An interface tryptophan, carried on a loop, marked the site examined here on the plasmid pRiA4b Orf3-like domain-containing protein from Streptosporangiaceae. The binder was a nanobody, numbered sequentially along its chain. All structures were computer models, and all effects on binding were predicted from them rather than measured.

Target sequence: MDTIHQLKVSLRGVQPVVWRRVHVASTANLWELHCIIQAAMGWENIHLHVFVKDWIEYGDNAKSGYDVTLARLLPKAGARLAYRYDFGDRWDHDIEVEKIHRPAKNVAYPRCSAGGRACPPEDSGGRALSGSAACP

Starting nanobody: QVQLQESGGGLVQPGGSLRLSCTASESLDNILRVGWYRQISGKERELVARITLVTDRTDYSDSVKGRFTITRDNTKNTVYLQMNSLKRGDTAVYYCNAVELSRRGITDIWGQGTQVTVSS

Predicted starting complex, target first:
Amino acid sequence: MDTIHQLKVSLRGVQPVVWRRVHVASTANLWELHCIIQAAMGWENIHLHVFVKDWIEYGDNAKSGYDVTLARLLPKAGARLAYRYDFGDRWDHDIEVEKIHRPAKNVAYPRCSAGGRACPPEDSGGRALSGSAACP
Amino acid sequence: QVQLQESGGGLVQPGGSLRLSCTASESLDNILRVGWYRQISGKERELVARITLVTDRTDYSDSVKGRFTITRDNTKNTVYLQMNSLKRGDTAVYYCNAVELSRRGITDIWGQGTQVTVSS
């Protein structure tokens, strides 16, 4: 039975805080998470990215994120993951597992359920996050 | 490619302090983490302390925990290792390592090393 990771994704060092709450299948890998964050932030996946957990870097030109699921990497509420997008501008994010829950009946996942403030030049909104143009 | 220059090594009495500096030739923007390693004569190079520049989280070997502190100053492109309560067993060549991510992949960059000698 699949569970859902409810993640709070916050852009570090920006005031007022830019953040999104996303609901992602626990079986999602880190590449899928990257695409979900891109869609939630309204970005086009045109820069390098990396996730950092426990001194291991996953992502573009690093350890492959395709083989690592949220369930394995972030197994319980309170688990944290760092995410950097765009090494020139260094958009650093803190990702926290708020809870792990069962899928709601008749709800599409992945999903962004809440957020604050628009991201700089690239917009996003609260909606189902299936299939970004940047991440088929 | 980023180059690293260590400084701050030298001779010190047991119980004394030194601060090592690792200065990068360029901005730390593409550096994911920095670590201090040491090579005690006749032994393999070992991790002493490291900092991820993505979150500023730090990690220390058990032998230096509580005595050494790693910090960074982005305005100077420098990472420091403050070494307090030095012991004879801390005598080693200390190397700075930076892990850089670029389009070409992950590259380990090493400094030339700086000697720390704890002797009475």
């Amino acid at each position: 039975m699949d569970t859902i990771h409810q993640l709070k994704v916050s852009l570090r060092g920006v005031q007022p805080v830019v953040w999104r709450r996303v609901h992602v299948a626990s079986t999602a890998n880190l590449w899928e998470l990257h695409c979900i964050i891109q869609a939630a932030m309204g970005w086009e996946n045109i820069h390098l990215h990396v996730f950092v957990k426990d001194w291991i870097e996953y992502g573009d030109n690093a350890k492959s994120g395709y083989d690592v699921t949220l369930a394995r990497l972030l197994p319980k509420a309170g688990a944290r993951l760092a995410y950097r997008y765009d090494f020139g501008d260094r958009w650093d994010h803190d990702i926290e597992v708020e809870k792990i829950h069962r899928p709601a009946k008749n709800v599409a996942y992945p999903r962004c359920s809440a957020g604050g403030r628009a991201c700089p030049p690239e917009d996003s909104g609260g909606r189902a996050l299936s299939g970004s143009a940047a991440c088929p | 490619q980023v180059q690293l220059q260590e400084s701050g090594g030298g001779l010190v009495q047991p119980g004394g302090s030194l601060r090592l500096s690792c200065t990068a030739s360029e901005s730390l923007d593409n550096i994911l983490r920095v670590g201090w390693y040491r090579q005690i004569s006749g032994k393999e190079r070992e991790l002493v302390a490291r900092i991820t520049l993505v979150t500023d989280r730090t990690d220390y070997s058990d032998s230096v925990k509580g005595r050494f502190t790693i910090t960074r100053d982005n305005t100077k492109n420098t990472v420091y290792l403050q070494m307090n309560s030095l012991k004879r067993g801390d005598t080693a060549v200390y190397y700075c390592n930076a892990v850089e991510l670029s389009r070409r992949g992950i590259t380990d960059i090493w400094g030339q090393g700086t000697q720390v000698t704890v002797s009475s």

In the starting model, CDR2 lay against target W55 and its neighbours, CDR1 reached target E57, R84, F87 and R90, and CDR3 met the loop bearing target N61 and A62. Each round introduced substitutions into the current lead, initially the starting nanobody, and compared the variant with it.

Round 1 tested R33S in CDR1, where the arginine formed a salt bridge with target E57. The variant was annotated as strongly affinity-lowering in the prediction. It could not be placed reliably on the target, plausibly because a short, neutral serine could neither reach the carboxylate nor balance its charge.

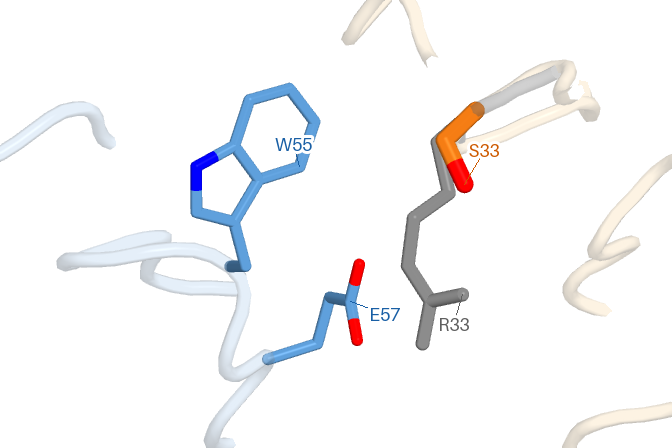
R33S overlaid on the lead's pose near target W55 and E57, with the old side chain in gray, the new one in orange and target residues in blue. Here and below, any dashes link polar atoms that lie close in one sampled model; the text goes by what most predictions agree on, which may be fewer bonds.

Round 2 introduced I51Y at a CDR2 residue that only grazed target W55. Against the target, I51Y was predicted to make for a much worse binder. No dependable binding geometry emerged. So marginal a contact did not explain the loss, although the larger ring may have disturbed the nanobody's own packing.

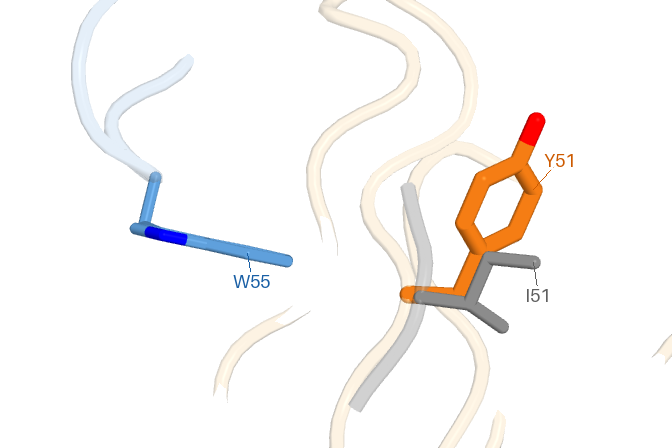
I51Y overlaid on the lead's pose beside target W55.

Round 3 combined I51Y/T52V/V54Q in CDR2. Binder I51 brushed target W55 and binder T52 rested on it, while binder V54 lay against target V52 and hydrogen-bonded through its backbone to target R12. By prediction, the variant probably bound far less strongly. Its placement was uncertain, and since I51Y had been damaging alone, the other substitutions could not be judged.

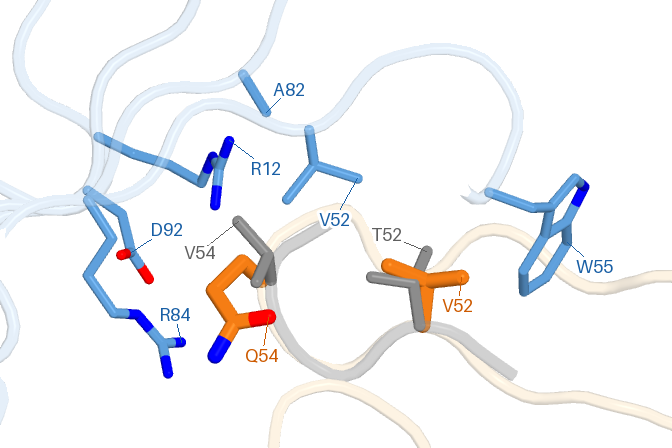
V54Q and T52V overlaid on the lead's pose near target R12, V52, W55 and R84.

Round 4 examined V54I/R103K/G105D. Binder V54 contacted target R12 and V52; in CDR3, the R103 backbone hydrogen-bonded to target N61, which binder G105 scarcely reached. The computed annotation was strongly affinity-lowering. No trustworthy complex was obtained, so the loss could not be divided between the conservative exchanges and the replacement of a flexible glycine.

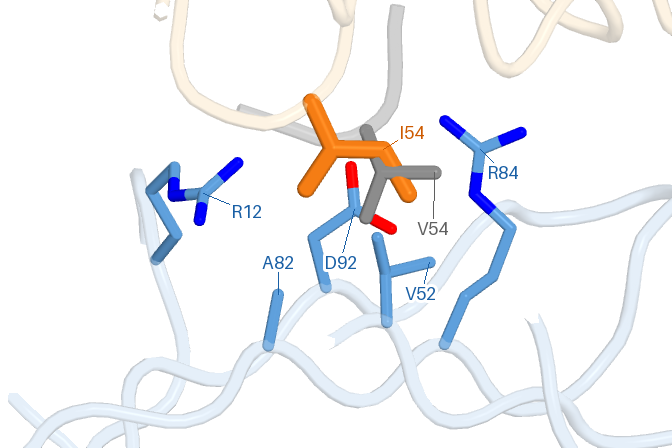
V54I with target R12, V52, A82, R84 and D92.

Round 5 made R50H in CDR2, where the arginine lay against target W55. In the modelling, R50H made for a much worse binder. Its orientation on the target was unresolved. Arginine can lay its positive charge over an indole ring, an interaction that the shorter, mostly neutral histidine presumably could not reproduce.

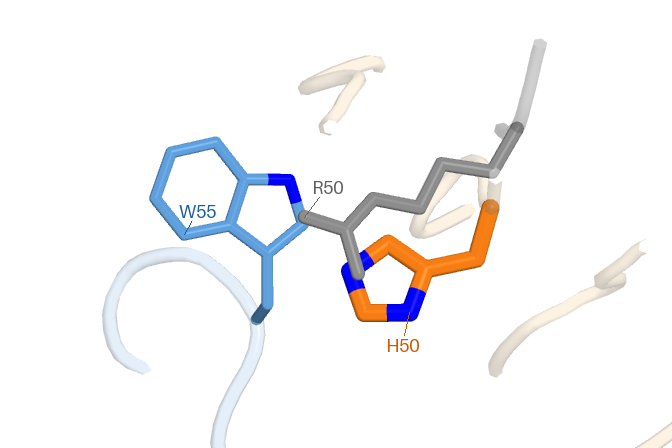
R50H beside target W55.

Round 6 tested D29A in CDR1. The aspartate packed and formed a salt bridge with target R90, and its backbone hydrogen-bonded to target R84. The D29A variant was expected to bind far less strongly. No reliable arrangement was found, which suggested that this arginine-rich patch needed a polar partner able to accept hydrogen bonds.

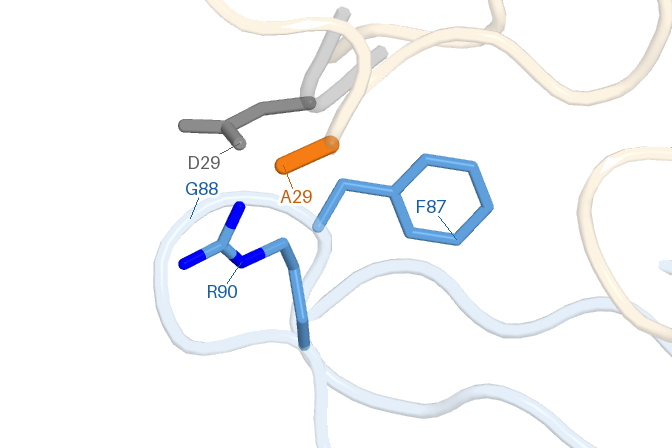
D29A with target F87, G88 and R90.

Round 7 introduced D29W/I31W/I106N. In CDR1, D29 engaged target R84 and R90 and binder I31 lightly touched target R84; in CDR3, I106 rested on target A62. The prediction annotated the variant as strongly affinity-lowering. Its contacts could not be established. The tryptophans may have crowded CDR1, but none of these substitutions was tested alone.

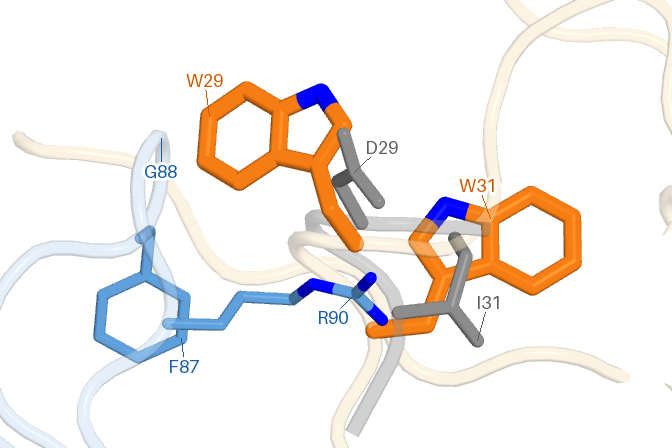
D29W and I31W overlaid on the lead's pose near target F87, G88 and R90.

Round 8 made L101N in CDR3, where the leucine packed against target N61 and F87. Against the target, L101N made for a worse predicted binder. The model gave no secure placement. A polar amide was probably a poor replacement for leucine's hydrocarbon surface beside the phenylalanine ring.

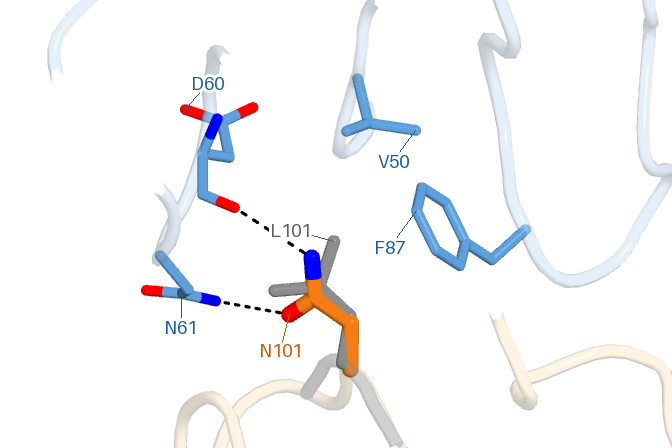
L101N with target V50, D60, N61 and F87.

Round 9 tested V54Y at the CDR2 valine that touched target V52 and made a backbone hydrogen bond to target R12. According to the calculation, the variant probably bound much less strongly. It lacked a well-defined binding mode, perhaps because tyrosine was too large for a space that fitted valine closely.

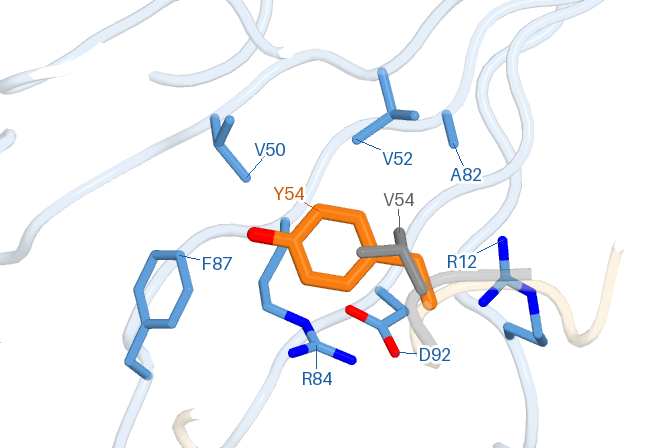
V54Y overlaid on the lead's pose near target R12, V52, R84 and F87.

Round 10 combined I51W/T55Y/S102N. In CDR2, I51 skimmed target W55 and binder T55 skimmed target R12 and A82; in CDR3, the S102 backbone hydrogen-bonded to target N61. The predicted annotation was strongly affinity-lowering, leaving the starting nanobody as the current lead. No credible complex resulted. An aromatic residue at binder position 51 was suspect, given I51Y, but its share was not isolated.

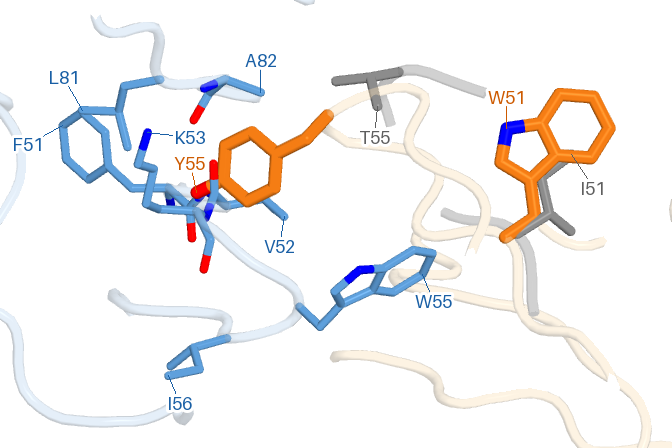
T55Y and I51W overlaid on the lead's pose near target V52, K53, W55 and A82.

Round 11 reversed a CDR2 charge with R57E, at an arginine that formed a salt bridge with target D54. Against the target, R57E was predicted to make for a better binder, and it became the current lead. The new glutamate only brushed target W55, so the contacts did not explain the gain. The original salt bridge was evidently dispensable in the model.

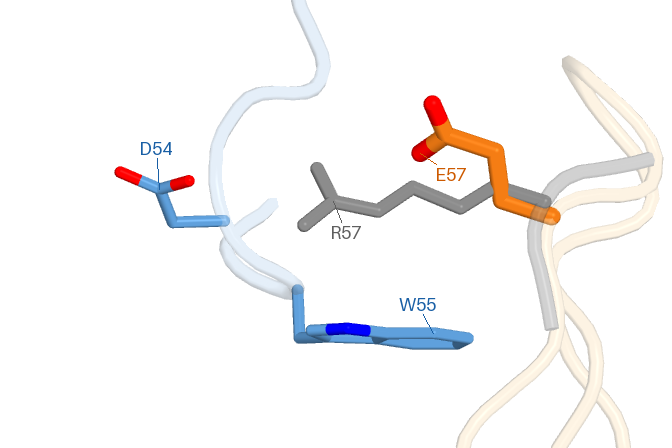
Binder R57E with target D54 and W55.

Round 12 tested D29Q in CDR1, where the aspartate still packed and paired its charge with target R90. The D29Q variant was expected to bind about as strongly as the current lead and was not retained. Glutamine made only glancing contacts with target R84, F87, G88 and R90. Set beside D29A, this suggested that a polar side chain mattered more here than a negative charge.

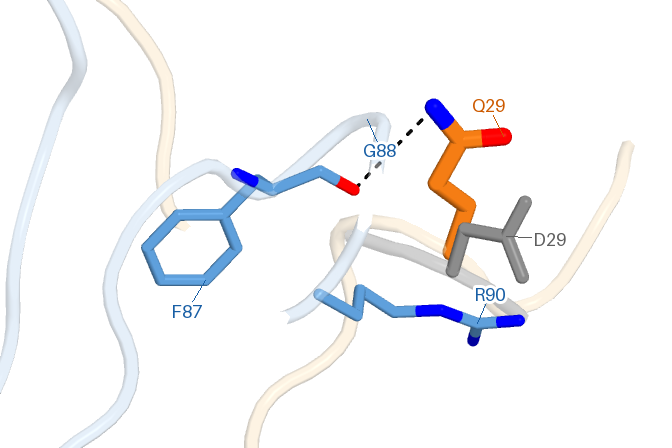
D29Q with target F87, G88 and R90.

Round 13 introduced T52Q in CDR2, where the threonine rested on target W55. The variant was annotated as strongly affinity-enhancing in the prediction and became the current lead, carrying R57E with it. Glutamine kept the tryptophan contact, packed against target V52 and hydrogen-bonded to target E57. Binder T55 also settled against target V52, whereas binder L32 lost its packing with target V50 and binder L53 its backbone hydrogen bond to target R84. The longer side chain probably helped by spanning the nonpolar surface and delivering an amide to the target carboxylate.

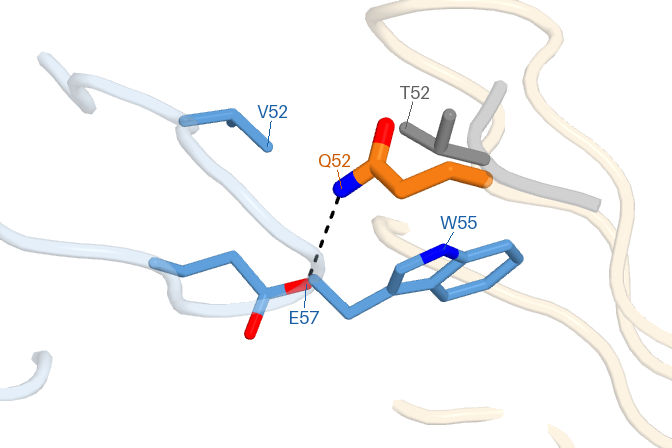
Binder T52Q with target V52, W55 and E57.

Round 14 combined D29N/S102T/I106K. Binder D29 formed its salt bridge with target R90, the binder S102 backbone bonded to target N61, and binder I106 lay on target A62. Together the substitutions made for a better predicted binder, and all were carried into the current lead.

Binder N29 packed against and hydrogen-bonded to target R90, bonded to the backbone of target G88, and used its own backbone to engage target R84. Binder T102 preserved the backbone bond to target N61, while binder K106 formed a salt bridge with target E57. Framework R72 came close to target R90, a potentially repulsive pairing. The amide's hydrogen bonds and the new ion pair were both plausible sources of the gain, but their contributions were not separated.

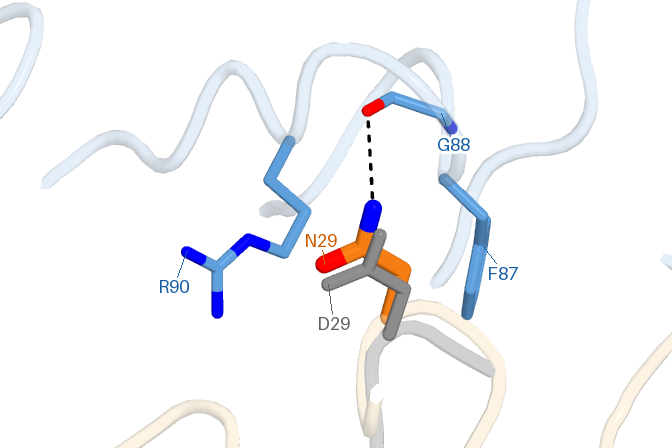
D29N with target F87, G88 and R90.

Round 15 examined L32G/R103T/G105N. In CDR1, L32 packed against target E57 and F87. In CDR3, R103 lay on target L48 and hydrogen-bonded to the target I46 backbone and, through its own backbone, to target N61, which binder G105 grazed. By prediction, the variant probably bound far less strongly, and it was set aside.

Binder G32 and T103 kept only faint contacts, and binder N105 had no persistent one. Binder L101 gained contacts with target V50, E57 and N61, but binder N29 lost its bond to target G88 and binder K106 its salt bridge. Shortening the leucine and arginine together probably removed useful packing, though the glycine replacement could also have contributed.

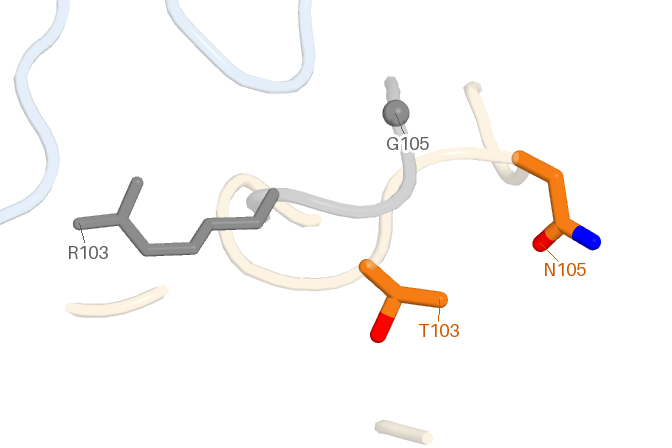
R103T and G105N, with the lead overlaid on the variant's pose and no target residue near enough to be drawn.

Round 16 introduced N30K/T58V/D59P. In CDR1, N30 lightly touched target F87; in CDR2, T58 brushed target W55 and binder D59 packed against it. The computed annotation was strongly affinity-lowering, and the current lead was kept. Binder K30 and P59 made much the same contacts as their predecessors, while binder V58 had no stable one. Binder R33 lost its packing with target E57, although binder I31 gained a backbone hydrogen bond to target R84 and binder K106 reached target A62. These changes did not explain so large a loss; proline may have strained the backbone beside the tryptophan.

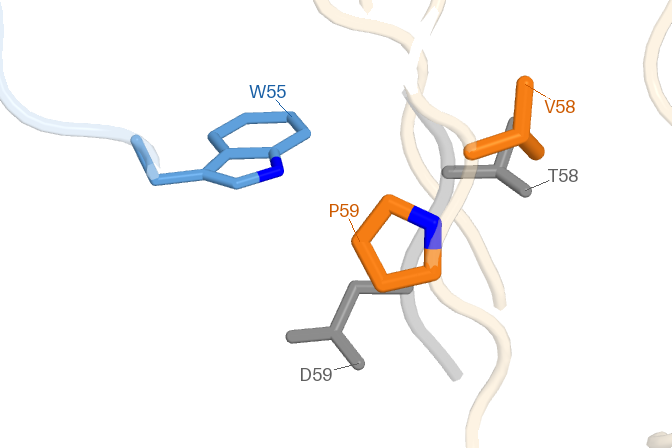
D59P and T58V beside target W55.

Round 17 tested N29E/L32Y/V54A. Binder N29 hydrogen-bonded to target R84, G88 and R90, binder L32 lay against target E57 and F87, and binder V54 contacted target R12, V52 and R84. Against the target, the combination was predicted to make for a much worse binder, and it was not adopted.

The nanobody shifted on the site. Binder E29 formed a salt bridge with target R90, and binder Y32 moved onto target V52 and R84, where binder A54 no longer packed. Binder K106 gained packing with target E57, N61 and A62, but binder Q52 lost its hold on target V52 and E57, and binder R33 its packing with target E57. Enlarging one hydrophobic residue while shrinking another may have redirected the interface, although no single substitution could be blamed.

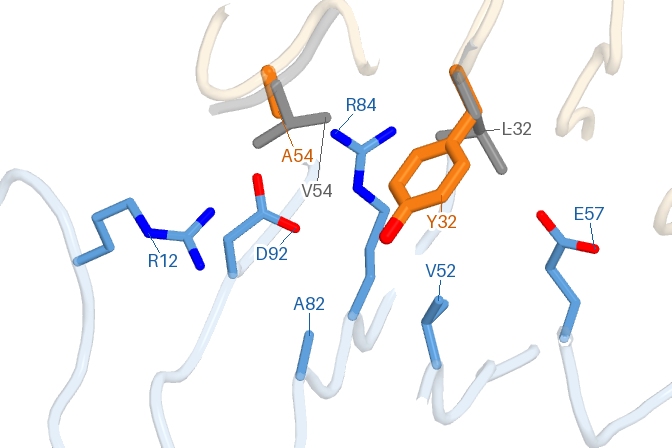
V54A and L32Y near target R12, V52, E57 and R84, with the lead overlaid on the variant's pose.

The best design overall was the round 14 lead, D29N/T52Q/R57E/S102T/I106K. It was predicted to bind far more strongly than the starting nanobody, and its interface was modelled with confidence.

Final nanobody: QVQLQESGGGLVQPGGSLRLSCTASESLNNILRVGWYRQISGKERELVARIQLVTDETDYSDSVKGRFTITRDNTKNTVYLQMNSLKRGDTAVYYCNAVELTRRGKTDIWGQGTQVTVSS

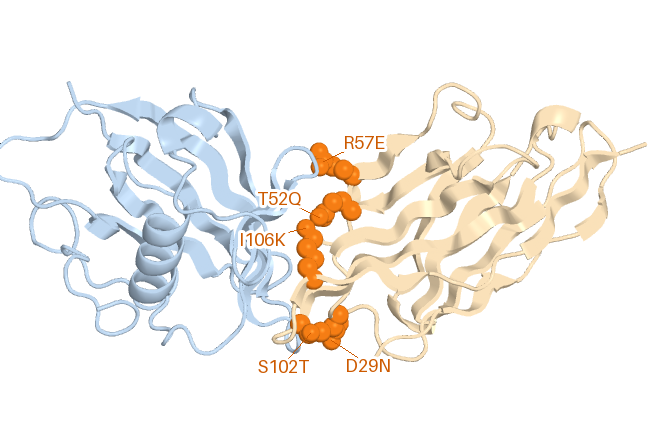
The whole final complex, with the target in pale blue, the binder in pale orange and side chains that differ from the start as orange spheres.

Taken together, the predictions favoured a binder that covered target W55 and surrounded target E57 with complementary groups. Binder R50, Q52, E57 and D59 lay against the tryptophan, while binder R33 and K106 supplied positive charges to the target glutamate. Glutamine at binder position 52 linked these regions and gave the clearest gain from a single substitution. Near target R90, the models preferred a polar residue at binder position 29, with asparagine in the best design and no requirement for charge. They also favoured keeping binder L32 and L101 against target F87, a valine at binder position 54 against target V52 and R84, and a CDR3 whose backbone bonded to target N61 while its R103 reached target I46 and L48.

The predictions disfavoured shortening binder R33 or R50, alanine at binder position 29, asparagine at 101, and tyrosine at 51 or 54. Tryptophans in CDR1, glycine or tyrosine at binder position 32, proline at 59 and replacements of binder R103 also accompanied large predicted losses, but only in combinations that left their individual effects uncertain.